# An antibody Fv against the acetolactate synthase small subunit

## The starting design

The target was the small subunit of acetolactate synthase from Eubacteriales, possibly a single domain of it, and the binder was an antibody Fv. All structures and changes in binding described here came from computation, with no laboratory measurement.

Target sequence: KELKPEKSVYRELIMVKVCATAEQRQGVISVADIFRAKIIDIAPESLMIELTGNQQKIDAFIGLLEGYEILELARTGIAGLGRGTEPVVRLD

Starting design: VH: QVQLVQSGAELKKPGSSVKVSCKASGYTFTSYLMNWVKQAPGQGLEWIGRITPRNGKIHYNQDFKDKATLTVDKSTNTAYMELSSLRSEDTAVYYCARFLPGEPPDWGQGTLVTVSS VL: DIQMTQSPSTLSASVGDRVTITCKASENIFKALSWYQQKPGKAPKLLIYGDNKLQTGVPSRFSGSGSGTDFTLTISSLQPDDFATYYCGQLEFTPGTFGQGTKVEVK

Residues are numbered sequentially along each chain, without an antibody numbering scheme. Binder residues carry the prefix VH or VL, and unprefixed residues belong to the target.

The Fv lay across two helical stretches, E23 to F35 and Q56 to G67, and the loop residue Y68. In CDR-H1, VH T28 and VH S31 hydrogen-bonded to E23 and Q24, while VH K57 in CDR-H2 formed a salt bridge with E66. CDR-H3 reached both stretches, with VH L100 and VH P101 against Y68 and VH E103 against G27. VL F30, VL K31, VL E92 and VL F93 covered a largely hydrophobic patch comprising I34, F35, A60 and L64.

This was the first baseline, meaning the best design so far, from which each new design was made and against which it was compared.

## VL N28→R / VL F93→Y

These two substitutions sharply reduced predicted binding. VL N28 in CDR-L1 had only grazed Q56, whereas VL F93 in CDR-L3 had rested on F35, A60 and L64. A hydroxyl could be costly in such nonpolar surroundings, but the design could not be placed reliably on the target, and neither substitution was tested alone.

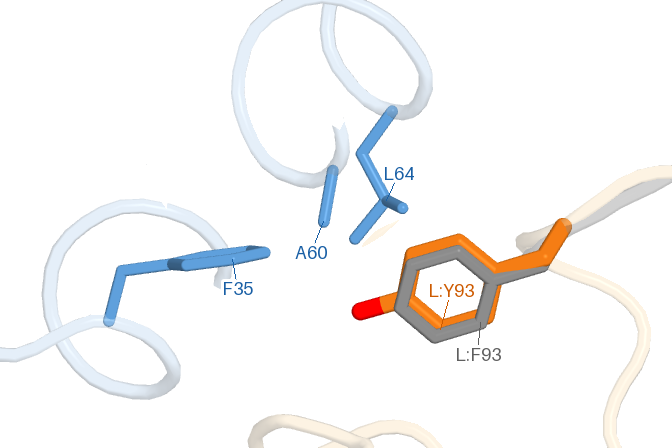
VL F93→Y, laid onto the baseline's pose near F35, A60 and L64, with the old side chain gray, the new one orange and target residues blue. These views use one predicted model apiece and draw its polar contacts as dashes; a bond that most other predictions lack is treated as absent in the text.

## VH S31→K / VL F30→L

Predicted binding was reduced with this pair. VH K31 kept the backbone hydrogen bond to Q24 but no longer packed against it, and VH T28 and VH Y32 lost hold of E23. In CDR-L1, VL L30 touched I34 and F35, where the phenylalanine had spanned F35, K57 and A60. Gains elsewhere, including a salt bridge from VL K31 to D33, apparently did not compensate. Either substitution could have been responsible.

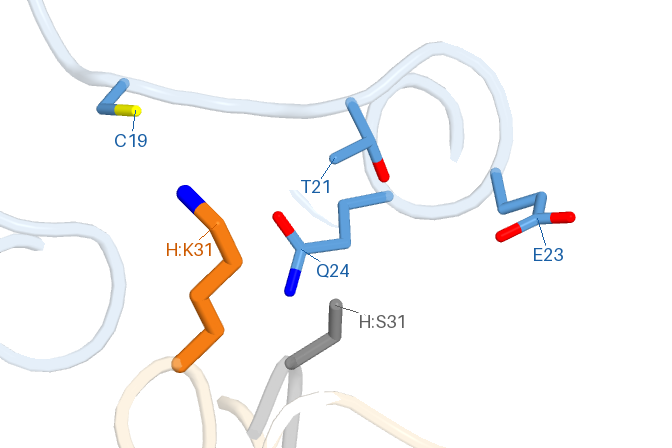
VH S31→K beside C19, T21, E23 and Q24.

## VL A32→L

Leucine at this CDR-L1 position improved predicted binding. The alanine had scarcely reached I34, but the leucine packed against I34, F35 and L64, probably filling spare room and burying nonpolar surface on both helices. Elsewhere, VH R54 gained a salt bridge with E69, and VH G102 lost a backbone hydrogen bond to S30. This design became the baseline.

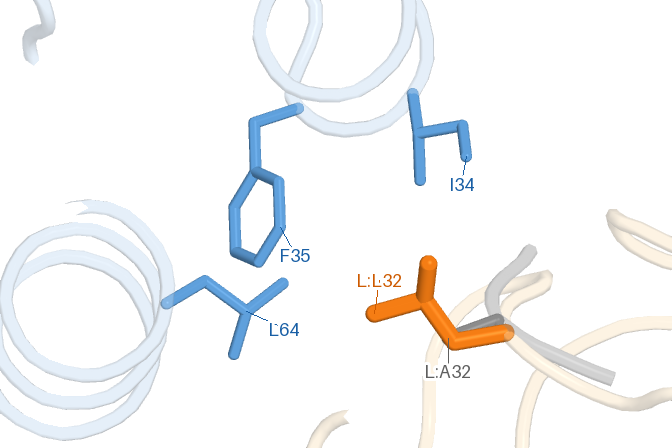
VL A32→L against I34, F35 and L64.

## VL F93→L

Replacing this ring with leucine left predicted binding essentially unchanged. In the new baseline VL F93 contacted A60 and L64, and leucine did the same, suggesting that an aliphatic side chain was sufficient. VH R54 traded its salt bridge for a hydrogen bond to the Y68 backbone. The baseline kept phenylalanine.

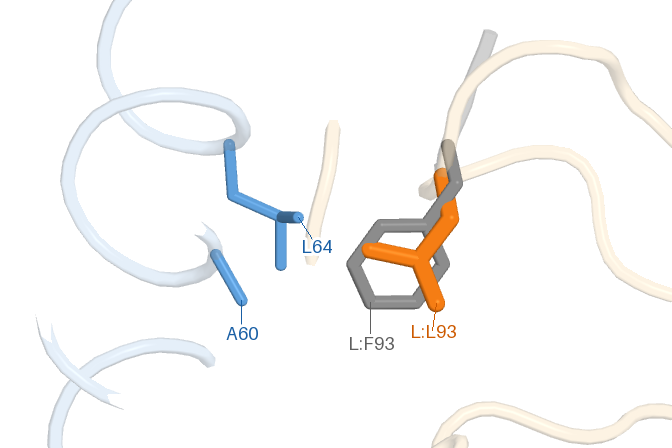
VL F93→L next to A60 and L64.

## VL D51→A

Predicted binding hardly moved when this CDR-L2 aspartate became alanine. Neither residue made lasting contact with the target, which probably explains the tolerance. The salt bridge between VH R54 and E69 disappeared again, at no evident cost, and the substitution was not kept.

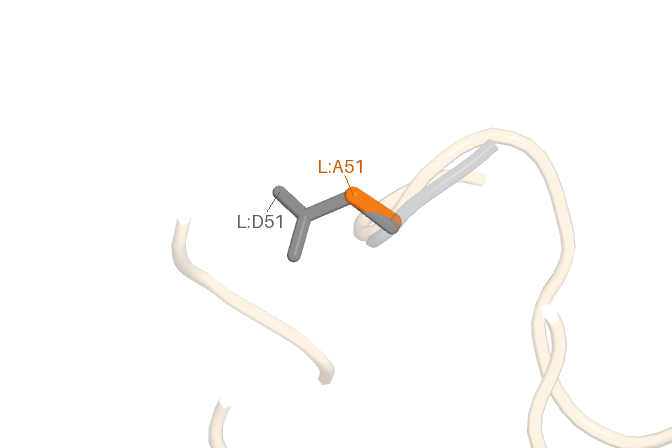
VL D51→A, with no target residue close enough to be drawn.

## VH P101→S / VL L32→R

Together, these substitutions greatly reduced predicted binding. VH P101 had packed on L64 and Y68 and made a backbone hydrogen bond to Y68, while VL L32 had occupied the hydrophobic patch. Serine offers less nonpolar surface and rigidity than proline, and arginine would bring charge among I34, F35 and L64. Both are plausible causes, but no dependable pose emerged and their effects could not be separated.

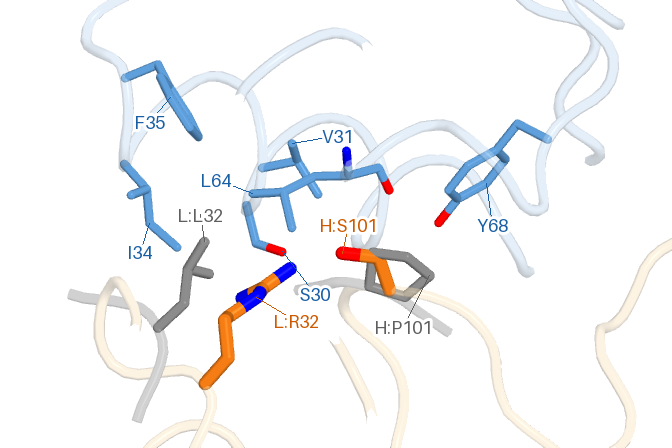
VH P101→S / VL L32→R among S30, V31, I34, F35, L64 and Y68.

## VL E92→D

The shorter acid in CDR-L3 gave about the same predicted binding. Glutamate had leaned on L64, which aspartate only brushed, so that packing seemed to contribute little. Glutamate stayed in the baseline.

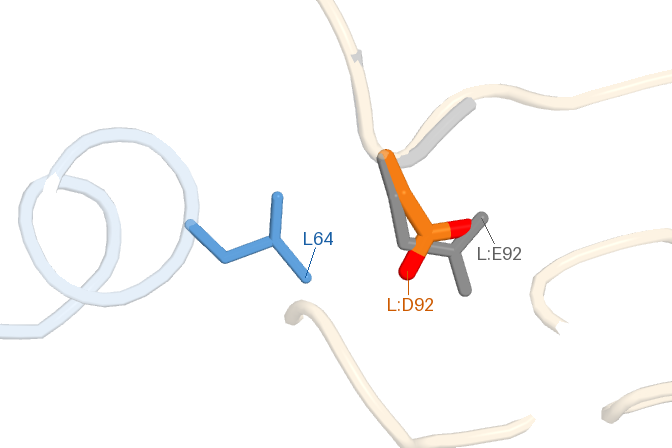
VL E92→D near L64.

## VH T52→I / VH E103→L

This pair improved predicted binding. VH T52 in CDR-H2 had made no consistent contact, whereas isoleucine packed against E66. In CDR-H3, VH L103 gave up the glutamate's hydrogen bond to the G27 backbone but lay against both Q26 and G27. Glycine leaves a helix surface exposed, which may suit a nonpolar partner.

VH S31 also gained packing on E23, as did VH K57 on E66. This design alone could not apportion the credit, and both substitutions joined VL L32 in the baseline.

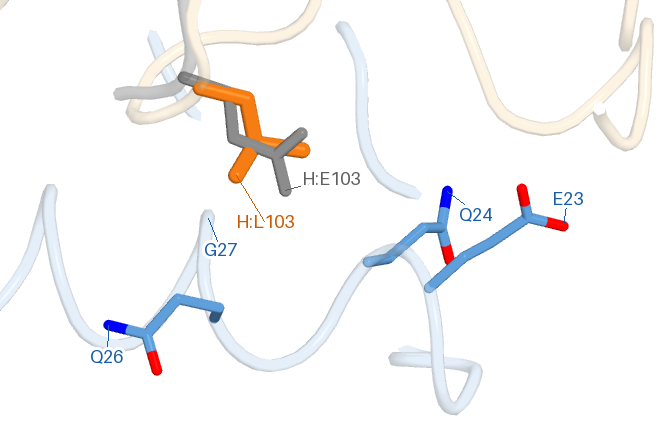
VH E103→L beside E23, Q24, Q26 and G27.

## VH G102→D

Aspartate in place of this CDR-H3 glycine caused a large reduction in predicted binding. The glycine had sat just within reach of G27, S30 and V31. Aspartate hydrogen-bonded to S30 and packed on S30 and I34, but VL L32 lost F35 and VH S31 lost its packing on E23. The added side chain may have crowded the helix and disturbed the fit elsewhere.

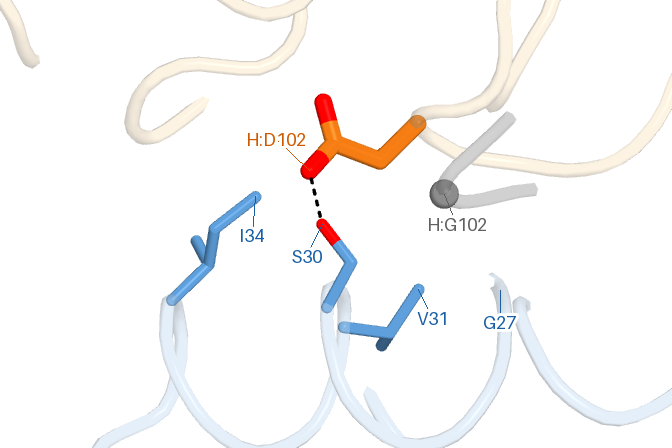
VH G102→D facing G27, S30, V31 and I34.

## VL L32→I

With isoleucine here, predicted binding was much as before. It contacted I34, F35 and L64 just as leucine had, suggesting that hydrophobic bulk mattered more than the position of the branch. Nearby, VL K31 let go of I34 and VH G102 regained its bond to S30. Leucine was retained.

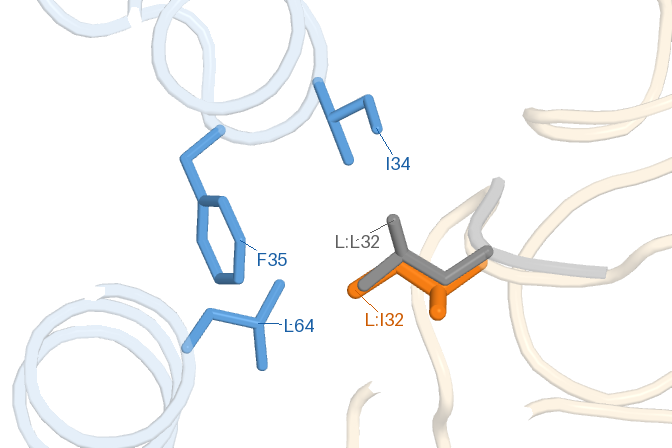
VL L32→I against I34, F35 and L64.

## VH G102→L

Predicted binding fell steeply with leucine at this position. The new side chain packed on S30, V31 and I34, yet VH L103 lost Q26, and packing by VH S31 on E23 and VH K57 on E66 also went. Since a charged and a nonpolar residue fared similarly, the likely problem was lack of room, or a loop shape that required glycine. New local contacts did not guarantee a better overall fit.

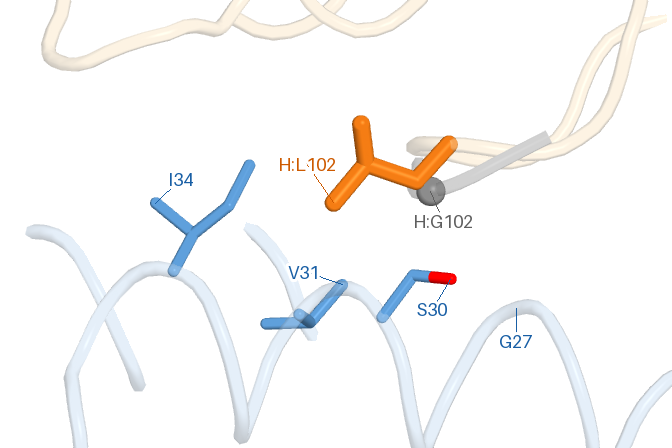
VH G102→L facing G27, S30, V31 and I34.

## VH L103→E

Restoring glutamate reduced predicted binding. The hydrogen bond to the G27 backbone returned, but packing on Q26 was lost, along with the contacts of VH L100 with G67 and VL K53 with S30. Because VH I52 stayed in place, this design showed that VH L103 contributed in its own right. The hydrogen bond may not have repaid the cost of partly burying a charge.

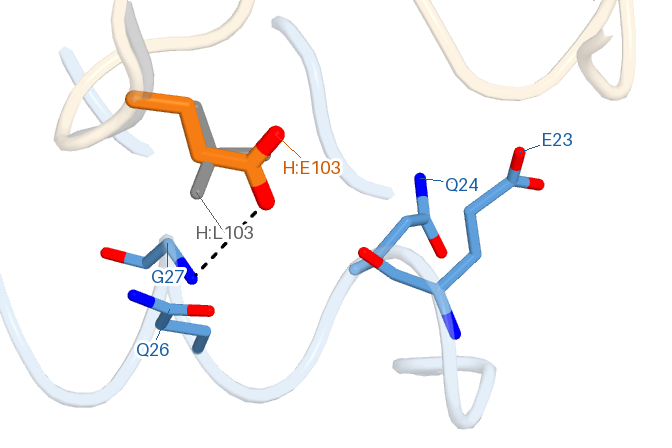
VH L103→E beside E23, Q24, Q26 and G27.

## VH L103→G

Removing the side chain altogether also reduced predicted binding. Glycine made no sustained contact where leucine had covered Q26 and G27, and VH L100 again lost G67. Leucine's advantage therefore seemed to involve its own packing, beyond the mere absence of a charge, although glycine may also have loosened the loop.

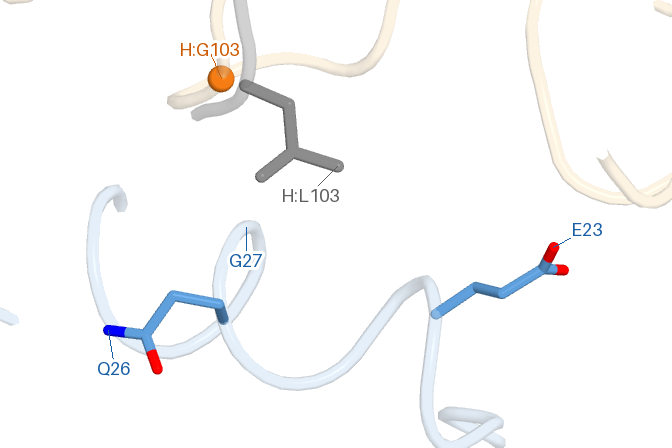
VH L103→G near E23, Q26 and G27.

## VH Y27→R

Arginine at this CDR-H1 position made no appreciable difference to predicted binding. Like the tyrosine, it only skimmed E23, and no salt bridge formed despite the opposite charges. The baseline kept tyrosine.

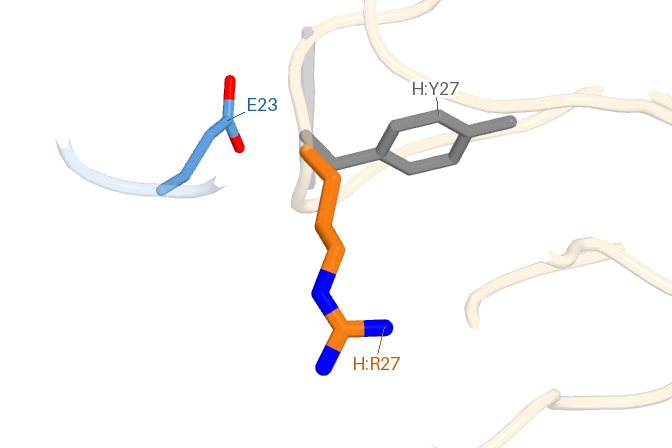
VH Y27→R near E23.

## VL E92→L

This substitution reduced predicted binding. Leucine packed on L64 as glutamate had, but neighbouring VL F93 lost L64 and VH S31 lost its packing on E23. Given that aspartate was tolerated, the position may favor an acidic or polar residue. No charged partner was seen on the target, however, so the contacts explain the result only in part.

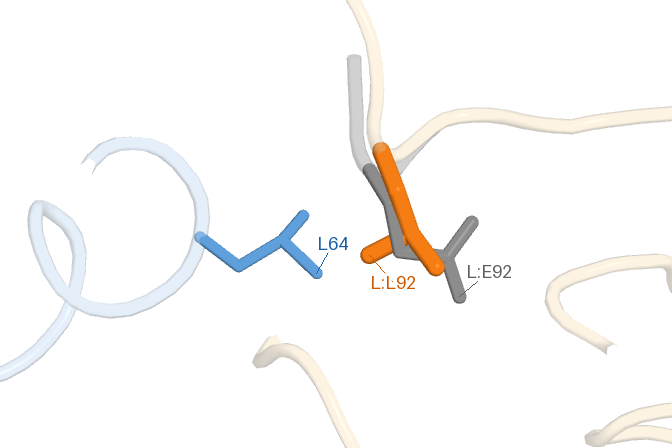
VL E92→L next to L64.

## VL F30→Y

Adding a hydroxyl to this ring left predicted binding about level. Tyrosine held on to F35 but lost K57 and A60, which suggests that those latter contacts were dispensable. Phenylalanine remained in the baseline.

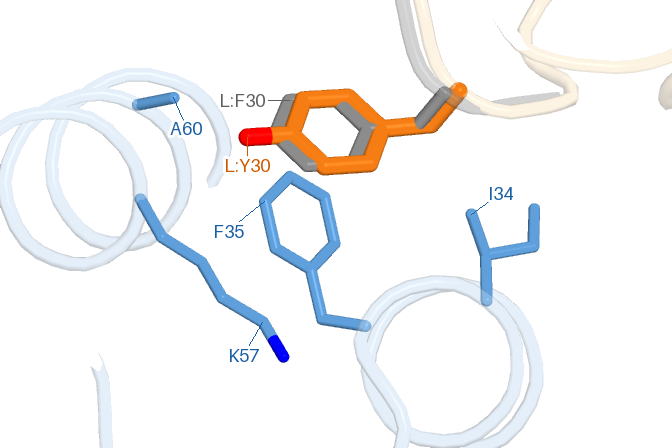
VL F30→Y among I34, F35, K57 and A60.

## VH K57→R

Predicted binding was effectively unchanged by this swap of basic residues. Arginine preserved the salt bridge with E66 without the lysine's packing, so the charge pairing was probably the more relevant feature. Lysine was kept.

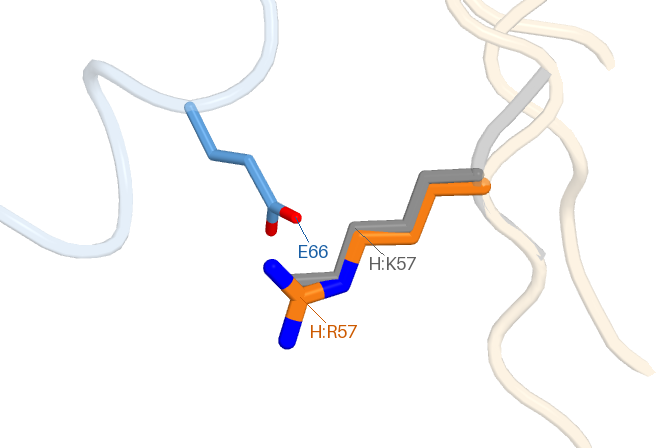
VH K57→R beside E66.

## The final design

The best design overall carried VL A32→L, VH T52→I and VH E103→L. Its predicted binding was greatly improved over the start, and its interface was modelled with confidence.

Final design: VH: QVQLVQSGAELKKPGSSVKVSCKASGYTFTSYLMNWVKQAPGQGLEWIGRIIPRNGKIHYNQDFKDKATLTVDKSTNTAYMELSSLRSEDTAVYYCARFLPGLPPDWGQGTLVTVSS VL: DIQMTQSPSTLSASVGDRVTITCKASENIFKLLSWYQQKPGKAPKLLIYGDNKLQTGVPSRFSGSGSGTDFTLTISSLQPDDFATYYCGQLEFTPGTFGQGTKVEVK

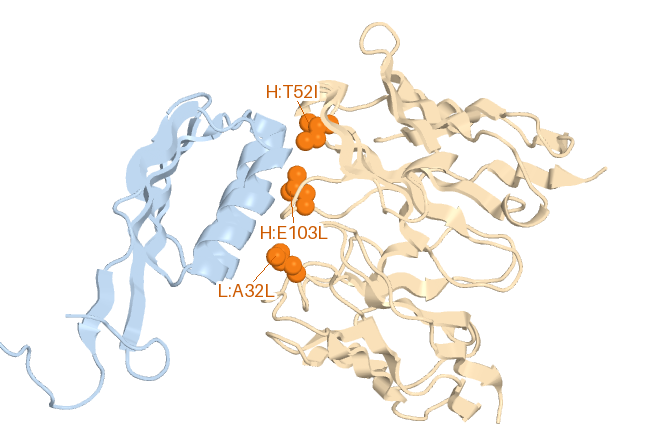
The whole final complex, with the target pale blue, the binder pale orange and the side chains that differ from the start shown as orange spheres.

## What this target wants from a binder

The predictions favored hydrophobic cover on both helices: leucine or isoleucine at VL 32 against I34, F35 and L64, and leucine at VH 103 over Q26 and G27. Around these, phenylalanine or tyrosine served at VL 30, and phenylalanine or leucine at VL 93. VH L100 and VH P101 lay against Y68, though neither was varied alone.

Polar contacts completed the modelled interface. VH T28 and VH S31 engaged E23 and Q24, and lysine or arginine at VH 57 paired with E66. VH I52 also packed on E66, but its separate contribution was not established.

The predictions argued most clearly against replacing the glycine at VH 102, where both side chains tried were very costly. They also disfavored glutamate or glycine at VH 103, and leucine at VL 92, where either acid served. More tentatively, since the evidence came from paired substitutions, they discouraged bringing polar or charged groups into the hydrophobic patch at VL 32 and VL 93.